Scientist: What is the target?

Colleague: A tRNA (adenine22-N1)-methyltransferase from Eubacteriales, or possibly one domain of it.

Scientist: And the site?

Colleague: A stretch of helical surface with neighbouring loops and strands, mixing charged and hydrophobic side chains. The structures and binding effects are all computed, not measured, and may be mistaken.

Scientist: Here is the target: MRLKGRLLSVAEMVPRSKCVVDVGTDHGRLPVWLVKSGIAERAIVTDISAASLKKAEALIKAHGLESKIEPRVGDGLSVVYPGEADTVIVAGMGGLLIRDILKNAPHVTASVKTFVLQPMRAQGLLRKWLADNGYTIVDESLVREKDKFYEVIVARHGRQHIPKDVYYDIGYMLIKKQDPLLKEFIEHKMAKIAAIIEQLESQGTPDSKKELDEFKRKLEEYREVYQWVTRYDRSSR

And the starting minibinder: SPEERNKAIVEYAKTLPTADEVRELLIEILEQDEKVNDPSLTEEPLKTRSKSTLLVLLQVHLKERIKEEEQ

Backbone model:
Amino acid sequence: MRLKGRLLSVAEMVPRSKCVVDVGTDHGRLPVWLVKSGIAERAIVTDISAASLKKAEALIKAHGLESKIEPRVGDGLSVVYPGEADTVIVAGMGGLLIRDILKNAPHVTASVKTFVLQPMRAQGLLRKWLADNGYTIVDESLVREKDKFYEVIVARHGRQHIPKDVYYDIGYMLIKKQDPLLKEFIEHKMAKIAAIIEQLESQGTPDSKKELDEFKRKLEEYREVYQWVTRYDRSSR
Amino acid sequence: SPEERNKAIVEYAKTLPTADEVRELLIEILEQDEKVNDPSLTEEPLKTRSKSTLLVLLQVHLKERIKEEEQ
Repeated sequence: MRLKGRLLSVAEMVPRSKCVVDVGTDHGRLPVWLVKSGIAERAIVTDISAASLKKAEALIKAHGLESKIEPRVGDGLSVVYPGEADTVIVAGMGGLLIRDILKNAPHVTASVKTFVLQPMRAQGLLRKWLADNGYTIVDESLVREKDKFYEVIVARHGRQHIPKDVYYDIGYMLIKKQDPLLKEFIEHKMAKIAAIIEQLESQGTPDSKKELDEFKRKLEEYREVYQWVTRYDRSSR
Repeated sequence: SPEERNKAIVEYAKTLPTADEVRELLIEILEQDEKVNDPSLTEEPLKTRSKSTLLVLLQVHLKERIKEEEQ
């Protein structure tokens, strides 16, 4: 079995673990790959839907991994006991759903060493919540599939100071490590906001004036980060 | 055509009398297109957006969808 794209990017960020939990598993592909690769000794796969989890069960059986990968029907981390997992994976979900999964299981998350998160939306809000709630984002990665960017966030318990709000939107660790896709990612974000601004200027009403100003400020913040990033790319010796 | 479909969606959305109705339409489309559990919350929070801003966000999303389909 082979992973690629988004799932491979998530898998590559998972540290060596005794037990991983894959919350809302994508048919069990990620935990099967992690256990077969020797990155994880065991896995727990959860899904709120028993029907969806049956696909994971079939894949687990097909690889002979029933003794190492345990499916559990349940909401988020509600079916995981404290101390069972050293790594929790929550991928392919909206950022605030990821937040709520972590927030609603404080006794479980307190015993977890590493969180590998892949929010599909609200990534900035998730990053801010993590920083405000006793997490340190220790690594991040971008992956591109065609015209889409996916963001992978690795967090652990700790404190982290993020000096500007725009770093929650872009990804503070993406900036610090100068992720190879960072320039294109910021360009994508600026292009989207510029399109919104252009449309609001042509179609907006007085009730959208405050919102237009908000988008203009956000675009300028992104441009500032972009200029910093491209200055590093143009460095000469 | 994808462009004709998008135009029809936008014209329908313009006929909706409230921001809440446009928001519900946009959320439904985002749920279908992105297959995520919480499409109402993005970098651009939808809950507090005016009707005119929601219409713009819808139009921008639909244009991006065409570009993705072409690749």

Residues numbered up to 71 will be the binder's, and all higher numbers the target's. Rank p.Asn6Asp + p.Pro45Ala against this starting baseline. Neither old residue, in helices 1 and 3, keeps steady contact with the target. Which binds more strongly?

Colleague: The baseline, by a wide predicted margin, so it stays. The new design cannot be placed reliably on the target. The contacts don't explain why, and neither swap can be blamed individually.

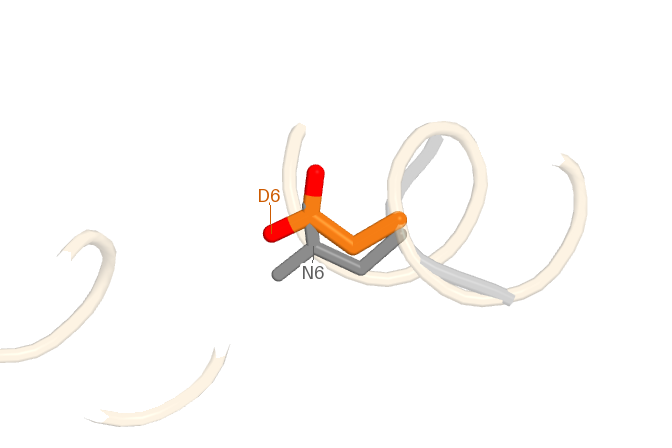
The p.Asn6Asp swap, overlaid on the earlier pose with no target residue close enough to draw; close-ups show old side chains in gray, new ones in orange and target residues in blue. Each close-up shows one of several predicted models, with close polar atoms joined by dashes; some don't hold up in repeat predictions, and the text doesn't count them.

Scientist: Glu43, in helix 3, hydrogen-bonds to the backbone of target Gly124 but lies near the similarly charged Asp169. If I introduce p.Glu43Ala, does binding go down?

Colleague: Yes, it is predicted to drop sharply, and no dependable pose emerges. Alanine removes the repulsion, but its side chain cannot hydrogen-bond, which may matter more in this starting arrangement.

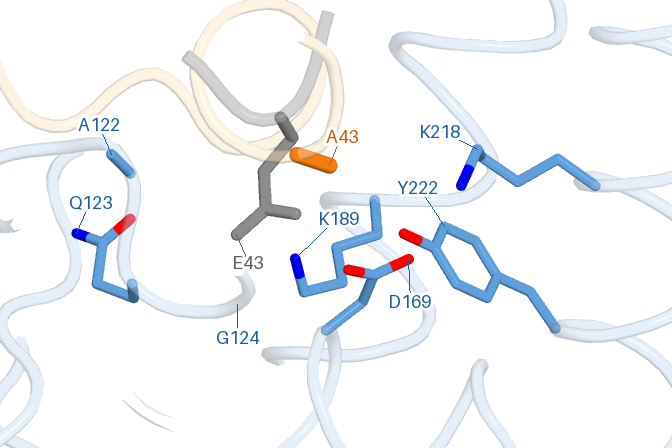
The p.Glu43Ala swap, with target residues including Gln123, Gly124 and Asp169.

Scientist: Would p.Pro39Val + p.Lys63Glu strengthen the grip? Pro39 is a loop residue with no lasting target contact, and Lys63, in helix 4, just grazes Gln199.

Colleague: No, the modelled grip weakens and the placement becomes uncertain. Losing proline might loosen the loop, or the charge reversal might be unwelcome, but such sparse contacts cannot settle it.

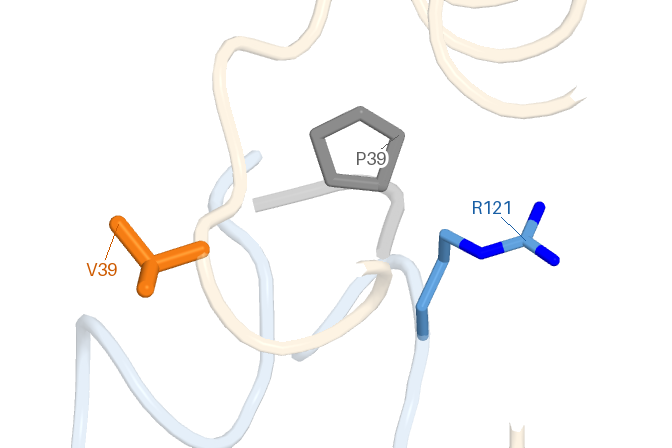
The p.Pro39Val swap, overlaid on the earlier pose, with target Arg121.

Scientist: In helix 4, Leu57 rests against target Ile196 and Glu64 forms a salt bridge with Lys192. What would you expect from p.Leu57Ser + p.Glu64Ser?

Colleague: Expect weaker binding, again without a trustworthy pose. Serine offers neither leucine's hydrophobic bulk nor glutamate's charge, so either loss could be responsible.

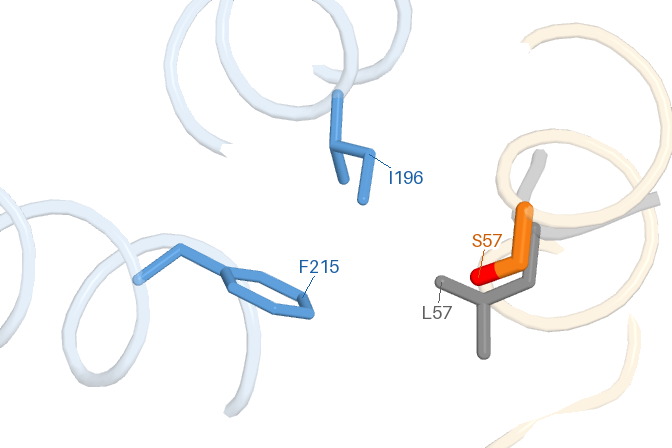
The p.Leu57Ser swap, with target Ile196 and Phe215.

Scientist: Lys35 sits in the loop after helix 2, without a steady partner on the target. If we introduce p.Lys35Tyr, should we expect improvement?

Colleague: Yes, a large improvement is expected, and this becomes the baseline. The pose shifts. Tyr35 nestles against target Met120, Lys148, Phe149 and Tyr150, and hydrogen-bonds to the Phe149 backbone. The backbones of binder Leu30 and Asp33 now bond to Arg121. Val36 trades packing against Met120 for a backbone-to-backbone hydrogen bond with it, while Arg49 loses its salt bridge to Glu211. Tyrosine probably suits this patch because its ring covers nonpolar surface while it also satisfies a polar backbone group.

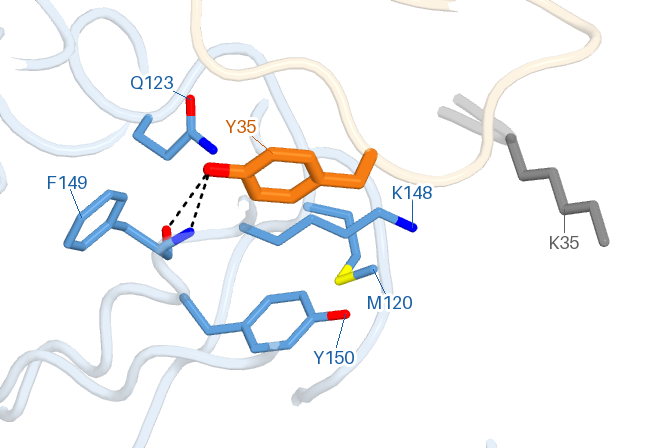
The p.Lys35Tyr swap, with the old binder overlaid on the new pose, beside target Met120, Lys148, Phe149 and Tyr150.

Scientist: What is your verdict on p.Ser50Arg + p.Glu64Lys: help, hindrance or neither? Ser50, just before helix 4, hydrogen-bonds to target Glu211 through both backbone and side chain. Glu64 lies against Lys192 and pairs with its charge.

Colleague: A major hindrance in the predictions, with no credible pose. Arginine may be too bulky for serine's close fit, and Lys64 would put a positive charge beside another. Either could do the damage.

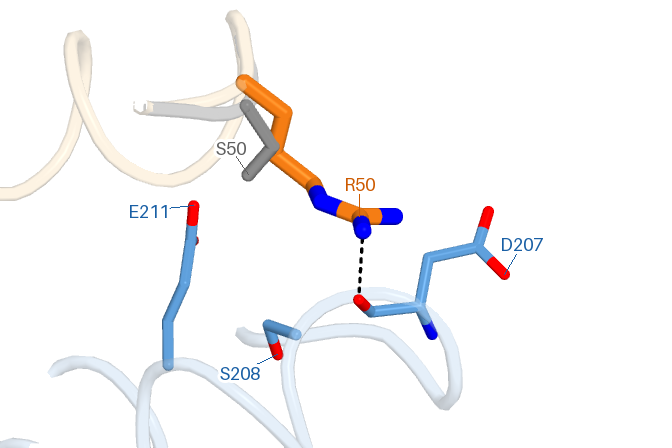
The p.Ser50Arg swap, with target Asp207, Ser208 and Glu211.

Scientist: Rank p.Leu57Val against the baseline, where the leucine leans on target Ile196.

Colleague: The baseline is predicted to bind far more strongly. Valine hardly reaches Ile196. Binder Leu41 moves against that residue, and Thr42 picks up Arg121 and Ala122, but Tyr35 loses its Met120 contact and its bond to Phe149, and Asp33 lets go of Arg121. Taken with the serine design, this suggests position 57 needs leucine's reach as well as its hydrophobicity.

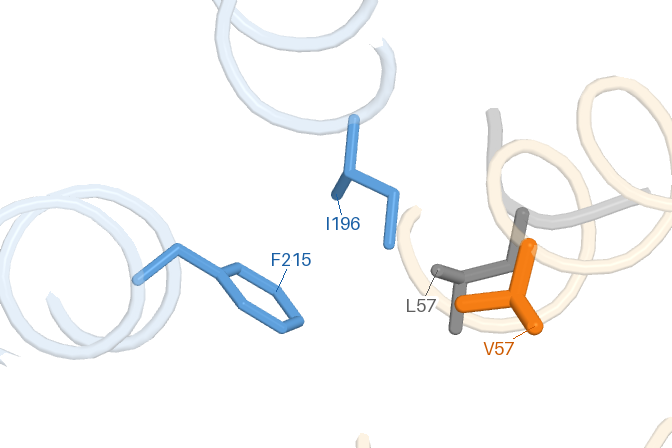
The p.Leu57Val swap, with target Ile196 and Phe215.

Scientist: Ile66, in helix 4, has no regular contact with the target. Does binding go down with p.Ile66Leu?

Colleague: No, predicted binding goes up, and the swap joins the baseline. Leu66 also stays off the target, though binder Asn37 now meets Gln123. Leucine generally favors helices more than isoleucine does, so the benefit may come indirectly through the binder's fold.

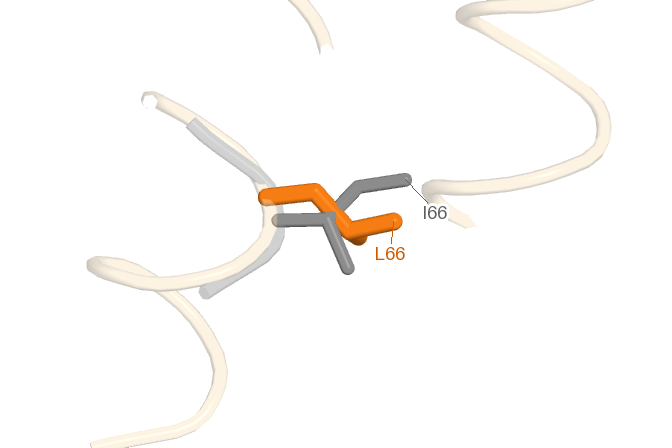
The p.Ile66Leu swap, with no target residue near enough to draw.

Scientist: Would p.Arg49Lys tighten the grip? This loop arginine lies against target Glu211 and Phe215 and makes a salt bridge with Glu214.

Colleague: No, the computed grip weakens. Lysine keeps only the Glu211 contact. Binder Ser50 gains one with Asp207, but Asn37 leaves Gln123. The charge is unchanged, so arginine's longer reach and broad, flat tip may be what this baseline misses.

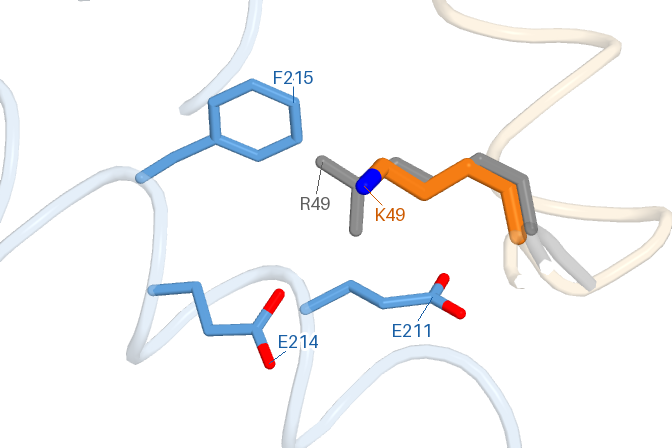
The p.Arg49Lys swap, with target Glu211, Glu214 and Phe215.

Scientist: What would you expect from p.Arg49His + p.Gln59Glu + p.Val60Ala? Arg49 has those same partners. In helix 4, Gln59 hydrogen-bonds to target Gln199 and Gln203, and Val60 sits against Ala195 and Ile196.

Colleague: Expect much weaker binding. His49 retains only Glu211, Glu59 has no stable contact, and Ala60 merely brushes Ile196. Binder Thr53 switches its hydrogen bond from Glu211 to Ser208, and Pro39 moves from Asp169 to Tyr222. The thinner contact along the target's helices probably hurts, though no single swap can be singled out.

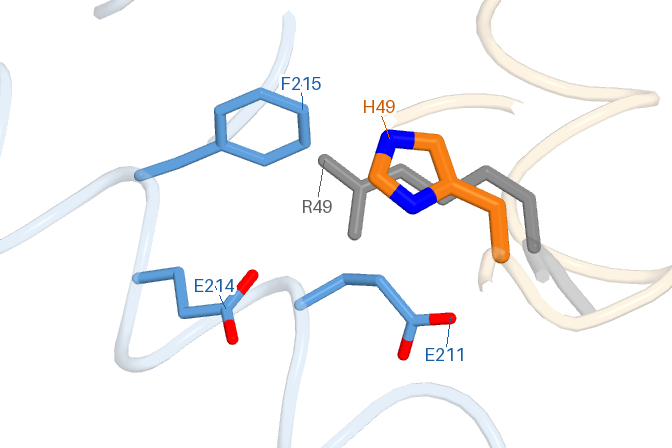
The p.Arg49His swap, with target Glu211, Glu214 and Phe215.

Scientist: Should we expect improvement from p.Leu30Glu + p.Tyr35Glu + p.Glu64Trp? Leu30, in helix 2, bonds to target Arg121 through its backbone. Tyr35 occupies the patch around Met120 and Phe149, and Glu64 now only skims Lys192.

Colleague: No, expect a steep decline. The pose shifts, leaving Glu30 scarcely in touch with Arg121 and Glu35 without a steady partner. Binder Asp33 and Val36 lose their backbone bonds to Arg121, Met120 and Gln123. Trp64 does settle against His188, Ala191 and Lys192, but that apparently cannot offset the loop's losses.

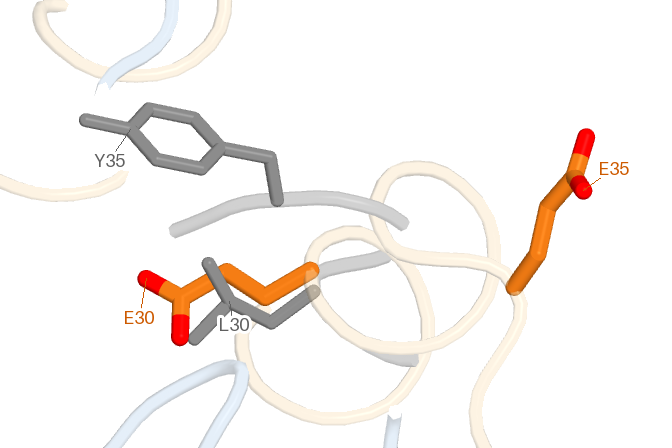
The p.Tyr35Glu and p.Leu30Glu swaps, with the old binder overlaid on the new pose and no target residue close enough to draw.

Scientist: And your verdict on p.Glu31Asn + p.Tyr35His + p.Glu70Gln? Glu31, in helix 2, lightly touches target Arg121, Tyr35 fills its patch, and Glu70, late in helix 4, has no steady contact.

Colleague: A large predicted hindrance. In a shifted pose, Asn31 hydrogen-bonds to Arg121, Glu34 forms a salt bridge with it, and Val36 meets Met93 and Met120. Yet His35 finds no lasting hold, and the same loop backbone bonds disappear. A smaller, more polar ring seems a poor substitute for tyrosine, although the other swaps may contribute.

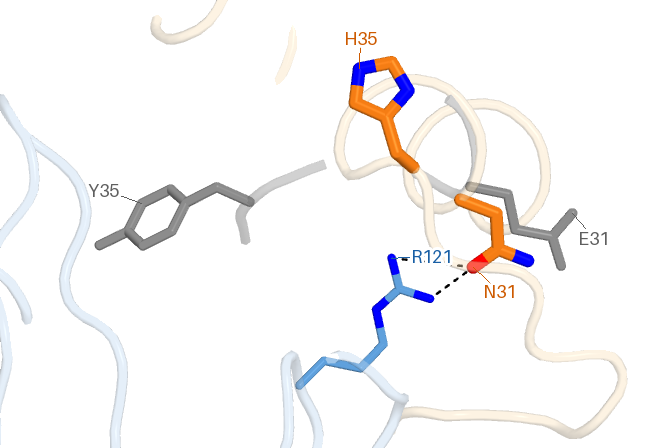
The p.Tyr35His and p.Glu31Asn swaps, with the old binder overlaid on the new pose, near target Arg121.

Scientist: Rank p.Thr15Ser + p.Lys67Arg against the baseline. Neither old residue, in helices 1 and 4, touches the target consistently.

Colleague: The new design is predicted to be stronger and takes over as the baseline. Ser15 remains off the interface, while Arg67 forms a salt bridge with target Asp147 and binder Lys63 gains a hydrogen bond to Gln199. Arginine's reach toward the aspartate is a plausible reason, but the serine may share the credit.

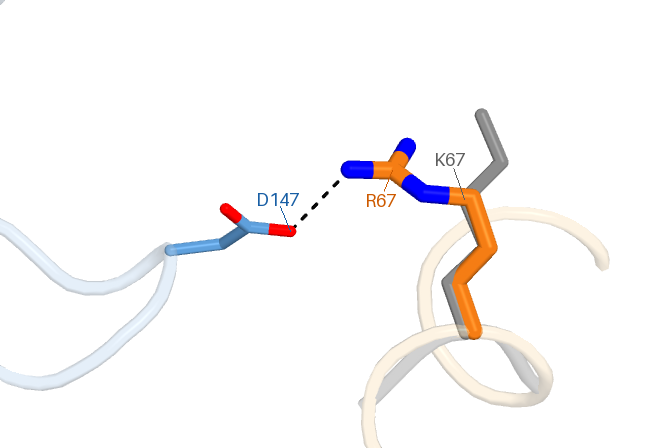
The p.Lys67Arg swap, with target Asp147.

Scientist: Arg49 still touches target Glu211 and Phe215 and pairs with Glu214. If I introduce p.Arg49Lys on this baseline, does binding go down?

Colleague: Yes, the predicted drop is large. Lysine again keeps only Glu211. Farther away, binder Asn37 loses Gln123 and its backbone bond to Lys192, and Lys63 loses Gln199. The local loss may be unsettling the wider interface here.

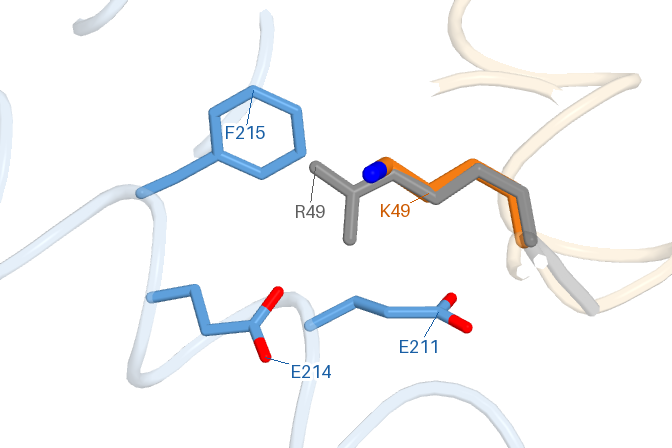
The p.Arg49Lys swap, beside target Glu211, Glu214 and Phe215.

Scientist: Would p.Glu70Gln alone strengthen the grip? Glu70 still has no steady target partner.

Colleague: No, it greatly weakens the modelled grip. Gln70 has no partner either, but binder Gln71 loses a hydrogen bond to target Asp147, Glu68 comes close to that like charge, and Asn37 parts from Gln123. The helix end may be repositioned. This swap could therefore also account for some of the histidine-35 design's decline.

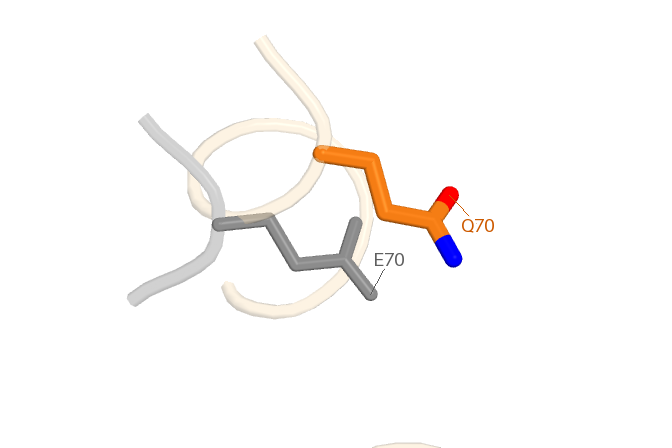
The p.Glu70Gln swap, with no target residue within drawing range.

Scientist: What would you expect from p.Leu46Met? Leu46 is in helix 3, without persistent target contact.

Colleague: Expect much weaker binding. Met46 stays off the target too. Binder Glu64 gains contact with Lys192 and Asn37 loses Gln123, which hardly explains so large a change. Flexible methionine might support the fold less well.

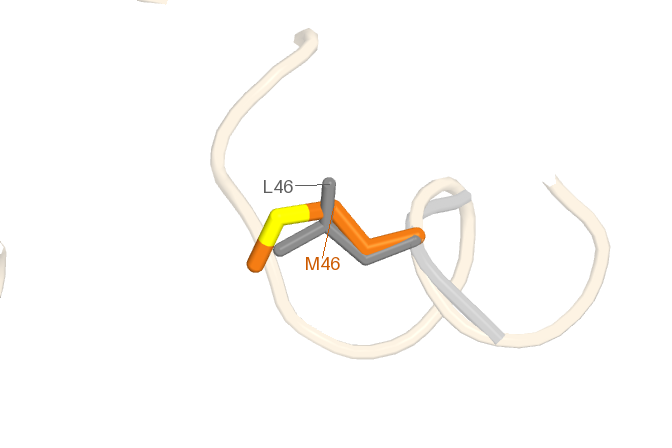
The p.Leu46Met swap, with no target residue close enough to show.

Scientist: Should we expect improvement from p.Ile29Val + p.Pro45Ala + p.Arg49Lys? Ile29, in helix 2, and Pro45 lack steady target contacts, and Arg49 still engages Glu211, Glu214 and Phe215.

Colleague: Yes, improvement is expected, and all three enter the baseline. Val29 and Ala45 stay off the target, Lys49 touches only Glu211, and binder Asn37 gains contact with Phe185. The contacts don't really explain it. Lys49 alone was unfavorable in the predictions, as was Ala45 with Asp6, so their effects seem to depend on the surrounding sequence.

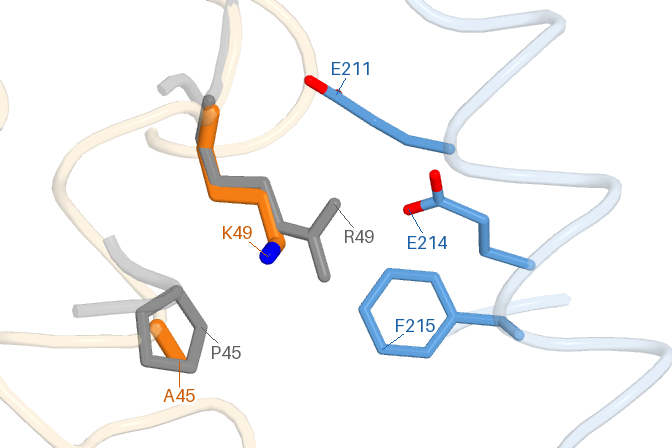
The p.Arg49Lys and p.Pro45Ala swaps, with target Glu211, Glu214 and Phe215.

Scientist: Is p.Gln59Phe a help, a hindrance or neither? Gln59 now lies against target Gln199 and hydrogen-bonds to it.

Colleague: Neither, as far as the predictions go, so the baseline keeps glutamine. Phe59 still rests against Gln199 without the hydrogen bond, and binder Glu68 edges toward the like-charged Asp147. The ring's packing may roughly replace the lost bond.

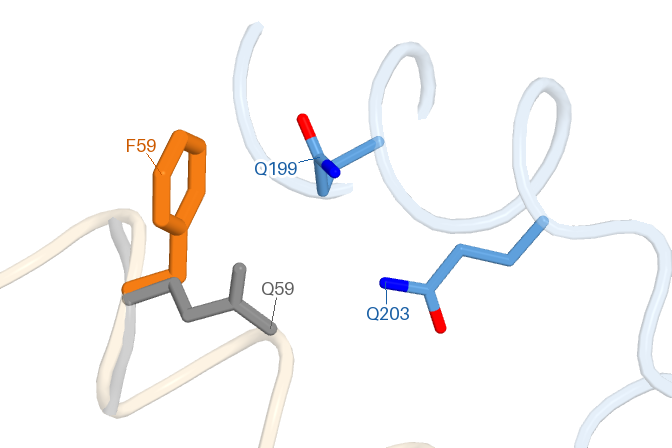
The p.Gln59Phe swap, with target Gln199 and Gln203.

Scientist: Which design is best overall?

Colleague: The one carrying p.Thr15Ser + p.Ile29Val + p.Lys35Tyr + p.Pro45Ala + p.Arg49Lys + p.Ile66Leu + p.Lys67Arg. It is predicted to bind far better than the start, with a confidently modelled interface.

Its sequence is: SPEERNKAIVEYAKSLPTADEVRELLIEVLEQDEYVNDPSLTEEALKTKSKSTLLVLLQVHLKERLREEEQ

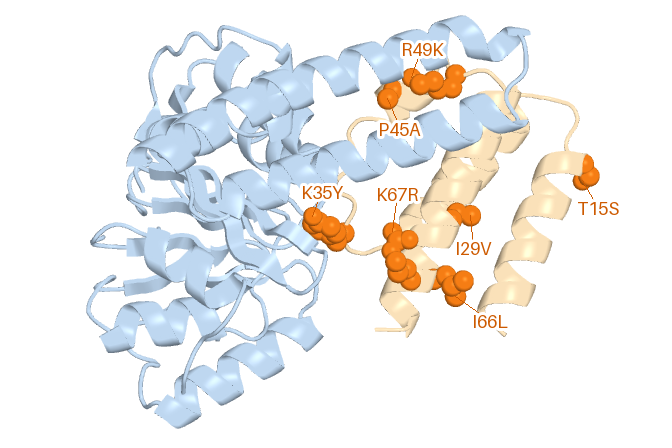
The whole final complex, with the target pale blue, the binder pale orange and side chains that differ from the start as orange spheres.

Scientist: So what does this target want from a binder?

Colleague: The predictions most clearly favor tyrosine at binder position 35, against target Met120 and Lys148 to Tyr150. Around it, the binder's backbone bonds to Met120, Arg121 and Gln123, and Asn37 hydrogen-bonds to Glu151 and Lys189.

Along helix 4, they favor hydrophobic Val56, Leu57 and Val60 over the target's Ile196 region, with leucine's full length at 57. Small hydroxyl-bearing Ser50, Ser52 and Thr53 bond to the area of Thr205, Asp207 and Glu211, and acidic Glu64 pairs with Lys192. Position 59 accepts glutamine or phenylalanine. Arginine is preferred at 49 unless lysine comes with its companion swaps. Arg67 is retained, though in the final model it is Gln71 that holds Asp147.

They argue against shrinking the hydrophobic side chains, replacing Tyr35, or combining bulk at 50 with positive charge at 64. They also favor keeping Glu43, Leu46 and Glu70, although none steadily touches the target in the final model.